The target is an ArsR-family transcriptional regulator from Cohaesibacter marisflavi, possibly a single domain of it: MFAALSSPVRLRILLWLLEPRAHFPEQQDGDLVDDGVCVGFITEKIGLTQPTVSAHMKKLAEAELVTSKRIGNWIFYRPQRKKLKILGNWLLCAADNSSVENSTK

The starting binder is a nanobody (VHH): QVQLVESGGGLVQPGGSLRLSCAASGFTFSKTEMNWYRQVPGQGLEWVTSIFASGIILYADSVKGRFTVSRDNPKSTVSLQMNSLKPEDTGVYYCMADLGSQGGGKHWGQGTQVTVSS

Folding the sequences together gives this model.
């Protein structure tokens, strides 16, 4: 998980996927939120080669930060929001060096 | 009419500092991802940093620790403080606004030249 997040490229892609309507045009083949963002739009937006983007997406998927879905001939990526919430809560708890705080916010 | 105007470029010695500014108009600045890119001589555009509407900031590894991006939403400006400059930082620096699906995608400024040379 942390190795996947060590790349600014992967972090940038992940942040876009978390607010996909703010960053990508509407898709013909799937909904940006419900189905995810097609790899073609991710490739165009980041400006890297498709093999490079596919390698980054594979690392994010292996870390369970995104899931993939095939619709027709296209691959769509969604962020794993529950996994990200679990990571965020863990970091907050770890930063609390005593039992003084809890993660109520 | 979306408009982005960069300023603050110049010639500086290695180890020096510059502060770039980008004045924005024609869109809802406070809700917009703002970015800095640079055109390195002989190469394509290189992403430098992003500052998201949420306040989350990302840096390319090559500038992390040396550059600091900030935004001023009331003034619709984004700034890039560049410290410990190196010759490889030489290039034309562009401000880019990511307006997404509802705003016509990426909008670019005209660029400002930064030259780091002894």
């Amino acid at each position: 998980m942390f190795a996947a997040l060590s790349s600014p490229v992967r972090l940038r892609i992940l942040l876009w996927l978390l607010e996909p309507r703010a960053h990508f045009p509407e898709q013909q083949d799937g909904d940006l939120v419900d189905d995810g963002v097609c790899v073609g739009f991710i490739t165009e937006k980041i400006g890297l080669t498709q093999p490079t983007v596919s390698a980054h997406m594979k690392k994010l998927a292996e870390a369970e930060l995104v899931t993939s879905k095939r619709i027709g001939n296209w691959i769509f990526y969604r962020p794993q929001r529950k996994k990200l919430k679990i990571l965020g809560n863990w970091l907050l708890c770890a930063a609390d060096n005593s039992s003084v705080e809890n993660s109520t916010k | 009419q979306v408009q982005l105007v960069e300023s603050g470029g110049g010639l500086v010695q290695p180890g020096g500092s510059l502060r770039l500014s980008c004045a924005a108009s024609g869109f809802t600045f406070s809700k917009t991802e703002m970015n800095w890119y640079r055109q390195v001589p002989g190469q394509g555009l290189e992403w430098v940093t992003s500052i998201f509407a949420s306040g989350i900031i990302l840096y390319a590894d090559s500038v992390k620790g040396r550059f600091t991006v900030s935004r001023d939403n009331p003034k619709s400006t984004v700034s890039l403080q560049m410290n410990s400059l190196k010759p490889e930082d030489t290039g034309v620096y562009y401000c880019m606004a990511d307006l997404g699906s509802q705003g016509g995608g990426k909008h670019w400024g005209q660029g400002t030249q930064v030259t780091v040379s002894s």

Residues are numbered sequentially along each chain, not by an antibody scheme. The target site includes the hydrophobic Pro8, Leu11, Leu15, Trp16 and Phe41, the charged Arg12, Glu44 and Lys45, and a stretch from Arg21 to Pro25 where a helix gives way to a loop. All structures and binding effects here are predicted by computation, and none has been measured. Each design is compared with the template, the best design so far, which at first is the starting nanobody.

## Design 1: position 33

The binder's Glu33, in CDR1, forms a salt bridge with the target's Arg12, hydrogen-bonds to Trp16 and His23, and rests against His23. What happens when E33D shortens it by one carbon?

The design is strongly disfavored by the calculation, and the template stays. No reliable binding arrangement emerges. Aspartate keeps the charge, so the likely problem is reach.

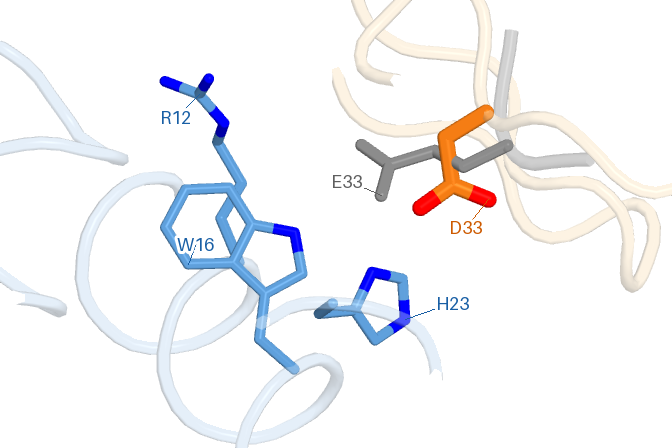
E33D near the target's Arg12, Trp16 and His23, with the old side chain in gray, the new one in orange and target residues in blue. Each close-up shows one of several predicted models, with close polar atoms joined by dashes; some don't hold up in repeat predictions, and the text doesn't count them.

## Design 2: position 102

Gln102, in the binder's CDR3, has no lasting contact with the target. How does Q102E, which adds a negative charge at nearly the same size, fare?

It is a poorer predicted binder and is set aside. Its placement on the target becomes uncertain, which the contacts do not explain.

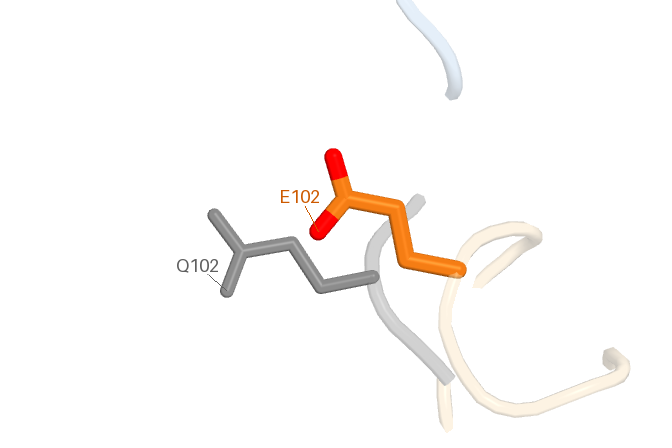
Q102E, with no target residue near enough to be drawn.

## Design 3: position 50

Ser50, in the binder's CDR2, hydrogen-bonds to the target's Arg12. What follows from putting an acid there with S50D?

The change is computed to be favorable, and this design becomes the template. Asp50 lies against Arg12 and forms a salt bridge with it, probably a stronger pairing than a neutral hydroxyl can offer.

The neighbors rearrange. The binder's Glu33 trades its salt bridge with Arg12 for one with the target's Lys45 and settles against Trp16, while the binder's Lys106 gains a hydrogen bond to the Glu44 backbone. The binder's Tyr37 and Asp98 lose their hydrogen bonds to Arg12 and His23, respectively.

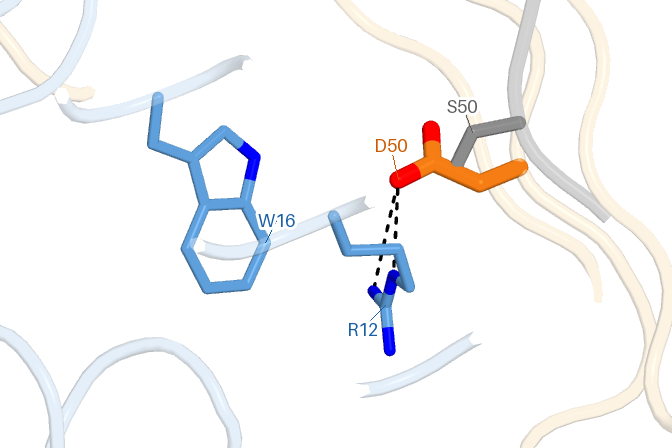
S50D beside the target's Arg12 and Trp16.

## Design 4: position 58

The binder's Leu58, in CDR2, sits against the target's Leu11 and Arg12. With that arginine so close, what does L58E do?

This design is far inferior by the score and is dropped. It finds no dependable position on the target. A carboxylate probably pays heavily for shedding water beside Leu11, and Arg12 already has an acidic partner in the binder's Asp50.

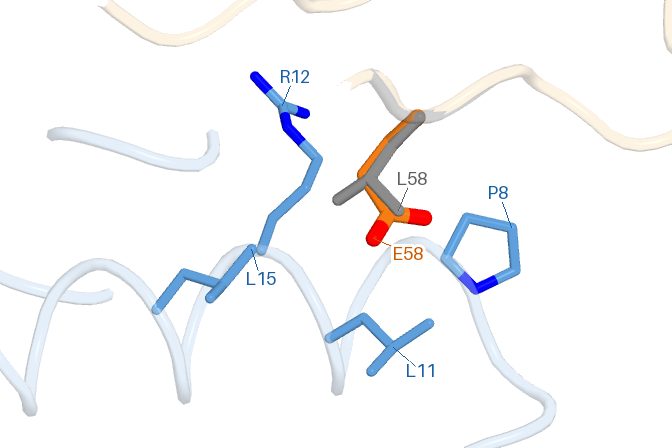
L58E, laid onto the template's pose, with the target's Pro8, Leu11, Arg12 and Leu15.

## Design 5: position 101

Ser101, in the binder's CDR3, hydrogen-bonds to the backbone of the target's Arg21 and Ala22 and nestles against Ala22. What is the effect of S101R?

The calculation strongly disfavors it, leaving the template unchanged. Arg101 only grazes Ala22, and the backbone hydrogen bonds disappear. The binder's Glu33 also loses its packing with Trp16 and its salt bridge with Lys45, and Asp50 fits less closely against Arg12. A short polar side chain can tuck against backbone, whereas a long cation probably cannot, especially near the target's own Arg21.

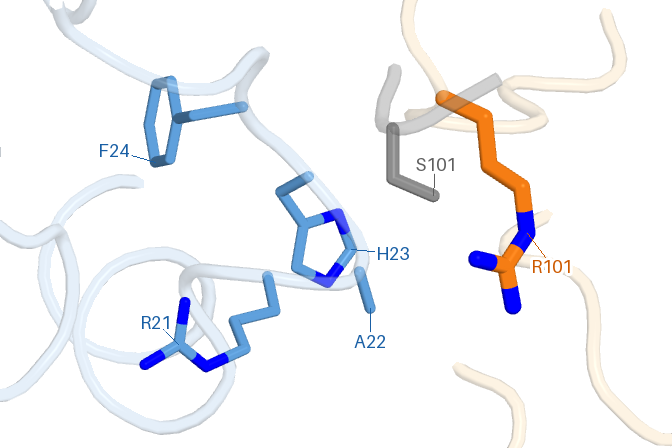
S101R with the target's Arg21, Ala22, His23 and Phe24.

## Design 6: position 98

The binder's Asp98, in CDR3, makes a salt bridge with the target's Lys45. What happens when D98N keeps the shape and removes the charge?

The result is a much poorer predicted binder, so Asp98 stays. Asn98 still hydrogen-bonds to Lys45, but the lysine loses its salt bridges with both this position and the binder's Glu33. The binder's Asp50 and Lys106 give up contacts too, although Ser101 gains some with the target's Phe24 and Pro25. A neutral hydrogen bond appears to be a poor substitute for the charge pair.

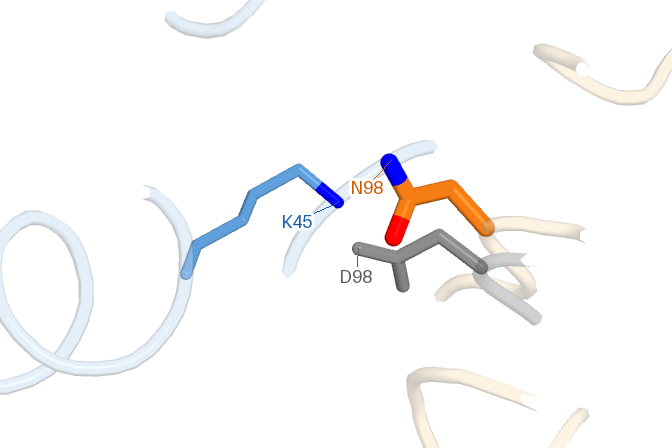
D98N facing the target's Lys45.

## Design 7: position 98

The template's Asp98 still pairs with the target's Lys45. How does D98A, which leaves only a methyl group, compare?

It too is computed to be highly unfavorable and is discarded. Ala98 hardly reaches Lys45, the binder's Asp50 loosens against Arg12, and Lys106 loses its bond to the Glu44 backbone. Both replacements lack a negative charge, which points to charge as the main contribution of Asp98.

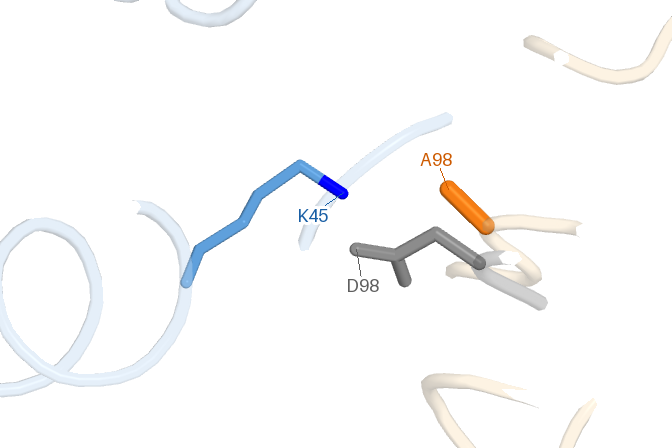
D98A facing the target's Lys45.

## Design 8: position 52

Phe52, in the binder's CDR2, lies against the target's Leu15, Trp16 and His23. What comes of exchanging its ring for a flexible chain with F52M?

This design is superior by the score and takes over as the template. Met52 keeps the contacts with Leu15 and Trp16, while the binder's Ser101 now meets His23 and Glu33 packs less closely with Trp16. The contacts alone do not explain the gain, though methionine may adapt to this hydrophobic surface more easily than a rigid ring.

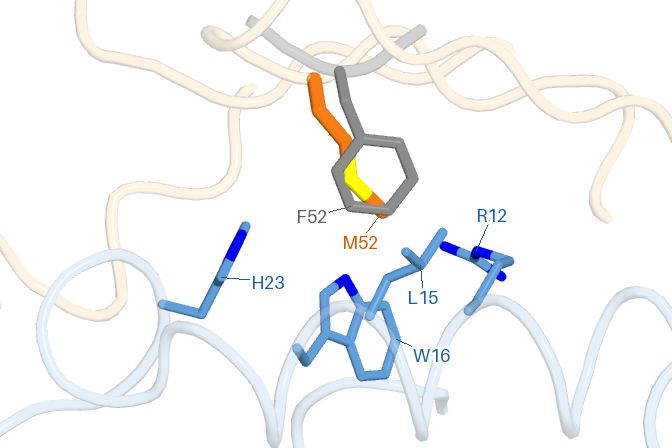
F52M among the target's Arg12, Leu15, Trp16 and His23.

## Design 9: position 100

The binder's Gly100, in CDR3, only brushes the target's His23, Phe24 and Pro25. How does G100Y, a jump from no side chain to a large aromatic one, turn out?

The calculation favors it, and Tyr100 is carried into the new template. The tyrosine lies against the target's Phe24, Pro25, Phe41, Glu44 and Lys45 and hydrogen-bonds to Glu44. The binder's Met52 gains contact with His23, and Ser101 shifts its packing from Ala22 to Phe24. The ring probably helps by covering nonpolar surface that glycine leaves bare, while the hydroxyl suits the acidic edge of that patch.

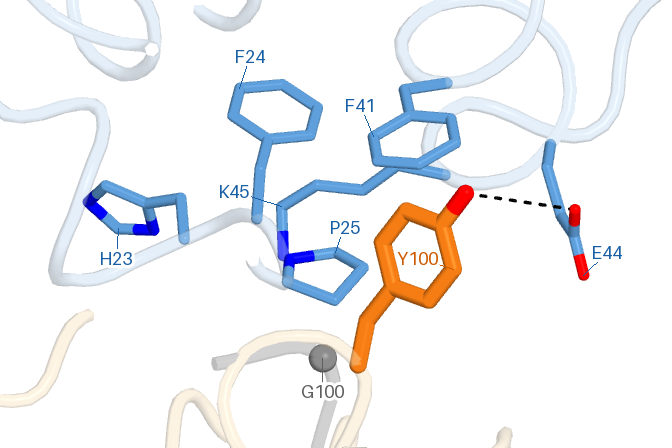
G100Y with the target's His23, Phe24, Pro25, Phe41, Glu44 and Lys45.

## Design 10: position 59

Tyr59, in the binder's CDR2, makes only glancing contact with the target's Pro8. What does Y59L do?

The design is about level with the template by the score, and Tyr59 is kept. Leu59 has the same marginal contact, which suggests that neither side chain contributes much to the interface.

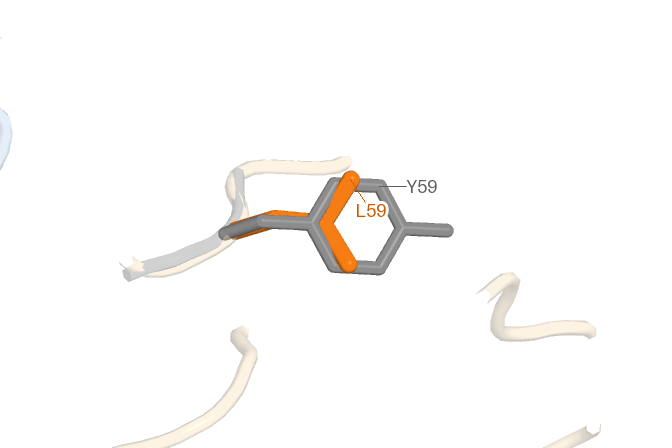
Y59L, with no target residue close enough to be shown.

## Design 11: position 33

The binder's Glu33 now hydrogen-bonds to the target's Trp16 and His23 and forms a salt bridge with Lys45. How does E33D fare in this setting?

It is disfavored by the calculation, though less severely than before, and Glu33 remains. Asp33 scarcely meets Trp16 and His23 and makes no salt bridge with Lys45. The binder's Met52 also comes away from Trp16 and His23, and Leu58 from Leu15. Again, the shorter acid seems unable to span the gap.

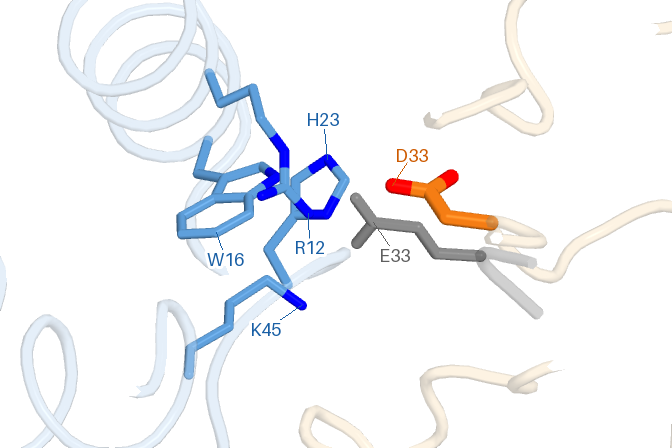
E33D with the target's Arg12, Trp16, His23 and Lys45.

## Design 12: position 35

Asn35, in the binder's CDR1, hydrogen-bonds to the target's Arg12, which also pairs with the binder's Asp50. What is the result of N35A?

The change is computed to be very unfavorable and is not kept. Ala35 has no persistent contact with the target. Packing is also lost between the binder's Asp50 and Arg12 and between Met52 and Trp16, as is the bond from Lys106 to the Glu44 backbone. Asn35 may hold the arginine in an orientation that suits the surrounding interface.

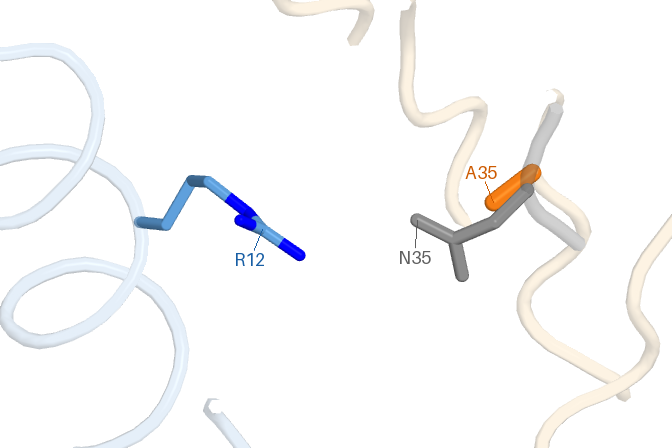
N35A beside the target's Arg12.

## Design 13: position 52

The binder's Met52 covers the target's Leu15, Trp16 and His23. What happens with the small, polar replacement M52S?

This is a far poorer predicted binder, and the template stands. Ser52 retains just a faint contact with His23. The binder's Glu33 and Asn35 lose their hydrogen bonds to Trp16 and Arg12, respectively, and Asp50 loosens against Arg12, while Ser101 regains contact with Ala22. Phenylalanine and methionine both reach Leu15 and Trp16, so the position appears to need hydrophobic bulk.

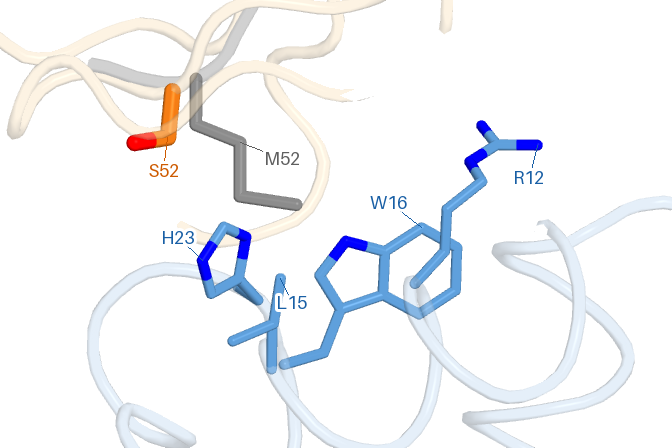
M52S among the target's Arg12, Leu15, Trp16 and His23.

## Design 14: position 106

Lys106, in the binder's CDR3, hydrogen-bonds to the backbone of the target's Glu44 and Lys45 and lies along Lys45. How does K106R, which keeps the positive charge, compare?

It is inferior by the score, so the lysine stays. Arg106 preserves only the bond to the Lys45 backbone. Lysine's compact amino group probably fits the carbonyls at this helix end better than arginine's broad, flat guanidinium group.

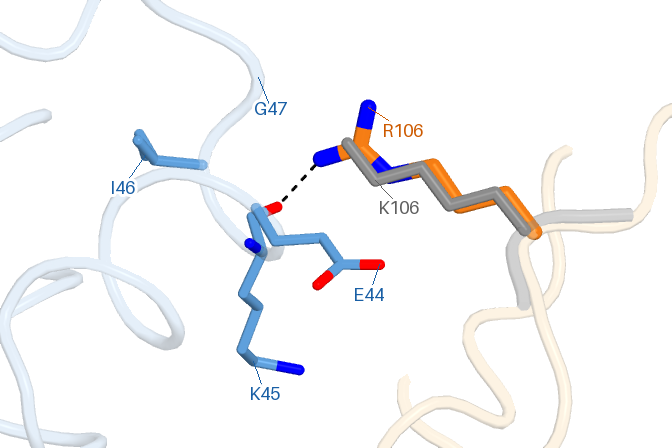
K106R near the target's Glu44, Lys45, Ile46 and Gly47.

## Design 15: position 33

The binder's Glu33 links the target's Trp16, His23 and Lys45. What does the shorter, neutral side chain of E33N do?

The calculation disfavors it heavily, and it is not carried forward. Asn33 hydrogen-bonds only to His23, while the binder's Asp50 and Met52 lose their packing with Arg12 and Trp16, respectively. Since aspartate costs less on the same template, both length and charge appear to matter.

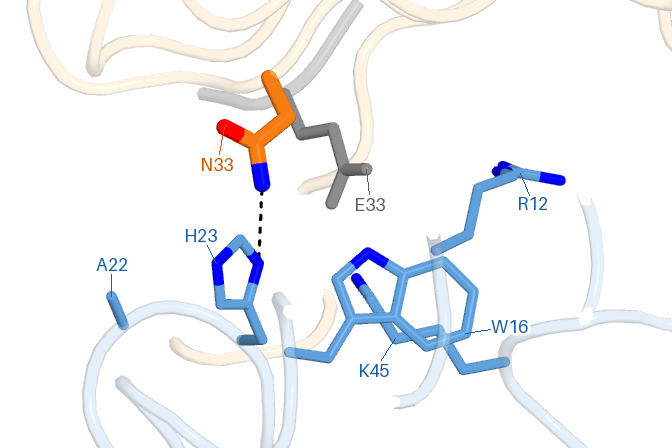
E33N with the target's Arg12, Trp16, Ala22, His23 and Lys45.

## Design 16: position 58

The binder's Leu58 now sits against the target's Leu11, Arg12 and Leu15. What is the effect of enlarging it with L58W?

The design is markedly inferior by the score, and Leu58 is retained. Trp58 keeps those contacts and adds the target's Pro8. However, the binder's Trp47 loses Pro8, Asn35 loses its hydrogen bond to Arg12, and Met52 loses Trp16. The large ring probably crowds its neighbors. Together with L58E, this suggests a spot suited to a nonpolar side chain of moderate size.

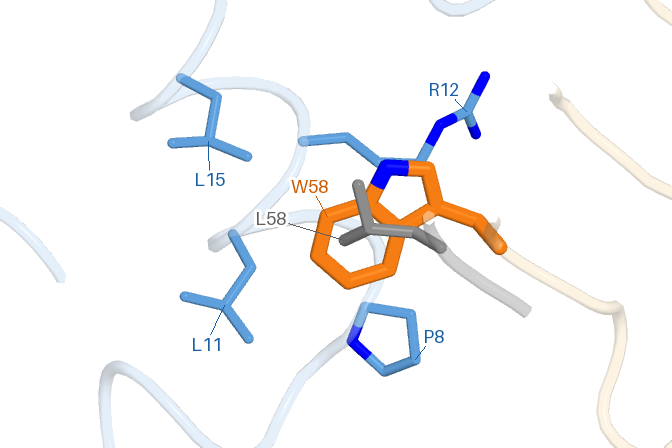
L58W against the target's Pro8, Leu11, Arg12 and Leu15.

## What the target wants

The best design overall is design 9, which carries S50D/F52M/G100Y: QVQLVESGGGLVQPGGSLRLSCAASGFTFSKTEMNWYRQVPGQGLEWVTDIMASGIILYADSVKGRFTVSRDNPKSTVSLQMNSLKPEDTGVYYCMADLYSQGGGKHWGQGTQVTVSS

It is a far better predicted binder than the starting nanobody, although its modelled interface is only moderately certain.

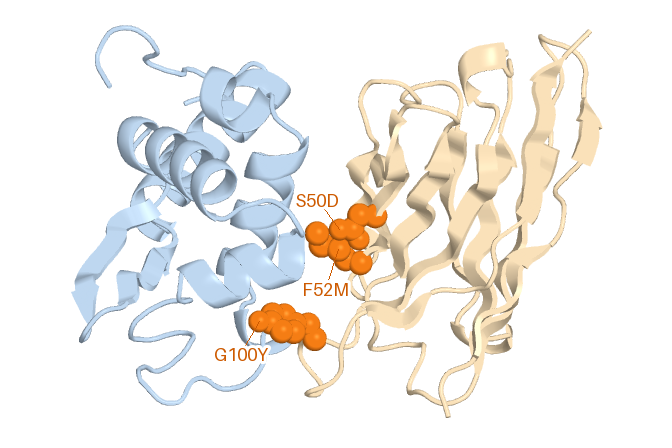
The whole final complex, with the target in pale blue, the binder in pale orange and the side chains that differ from the start as orange spheres.

The predictions favor acidic and polar partners for the target's two central positive charges. Arg12 is best served by the binder's Asp50 with support from Asn35, and Lys45 by Asp98 and Glu33, which is long enough to engage Trp16 and His23 as well.

They also favor well-fitted cover for the target's hydrophobic patches. The binder's Met52 and Leu58 cover Leu11, Leu15 and Trp16, while Tyr100 covers Phe24, Pro25 and Phe41. The binder's Trp47, Ile56 and Asp61 add contacts around Pro8, Arg12 and Leu15, but their roles are untested. Where the target exposes backbone, the calculation prefers a small serine at binder position 101 and a lysine at 106.

The changes predicted to be worth avoiding in the binder are shortening Glu33, neutralizing Asp98, removing the amide of Asn35, making position 52 small and polar, putting an acid or a bulky ring at 58, an acid at 102, or arginine at 101 or 106.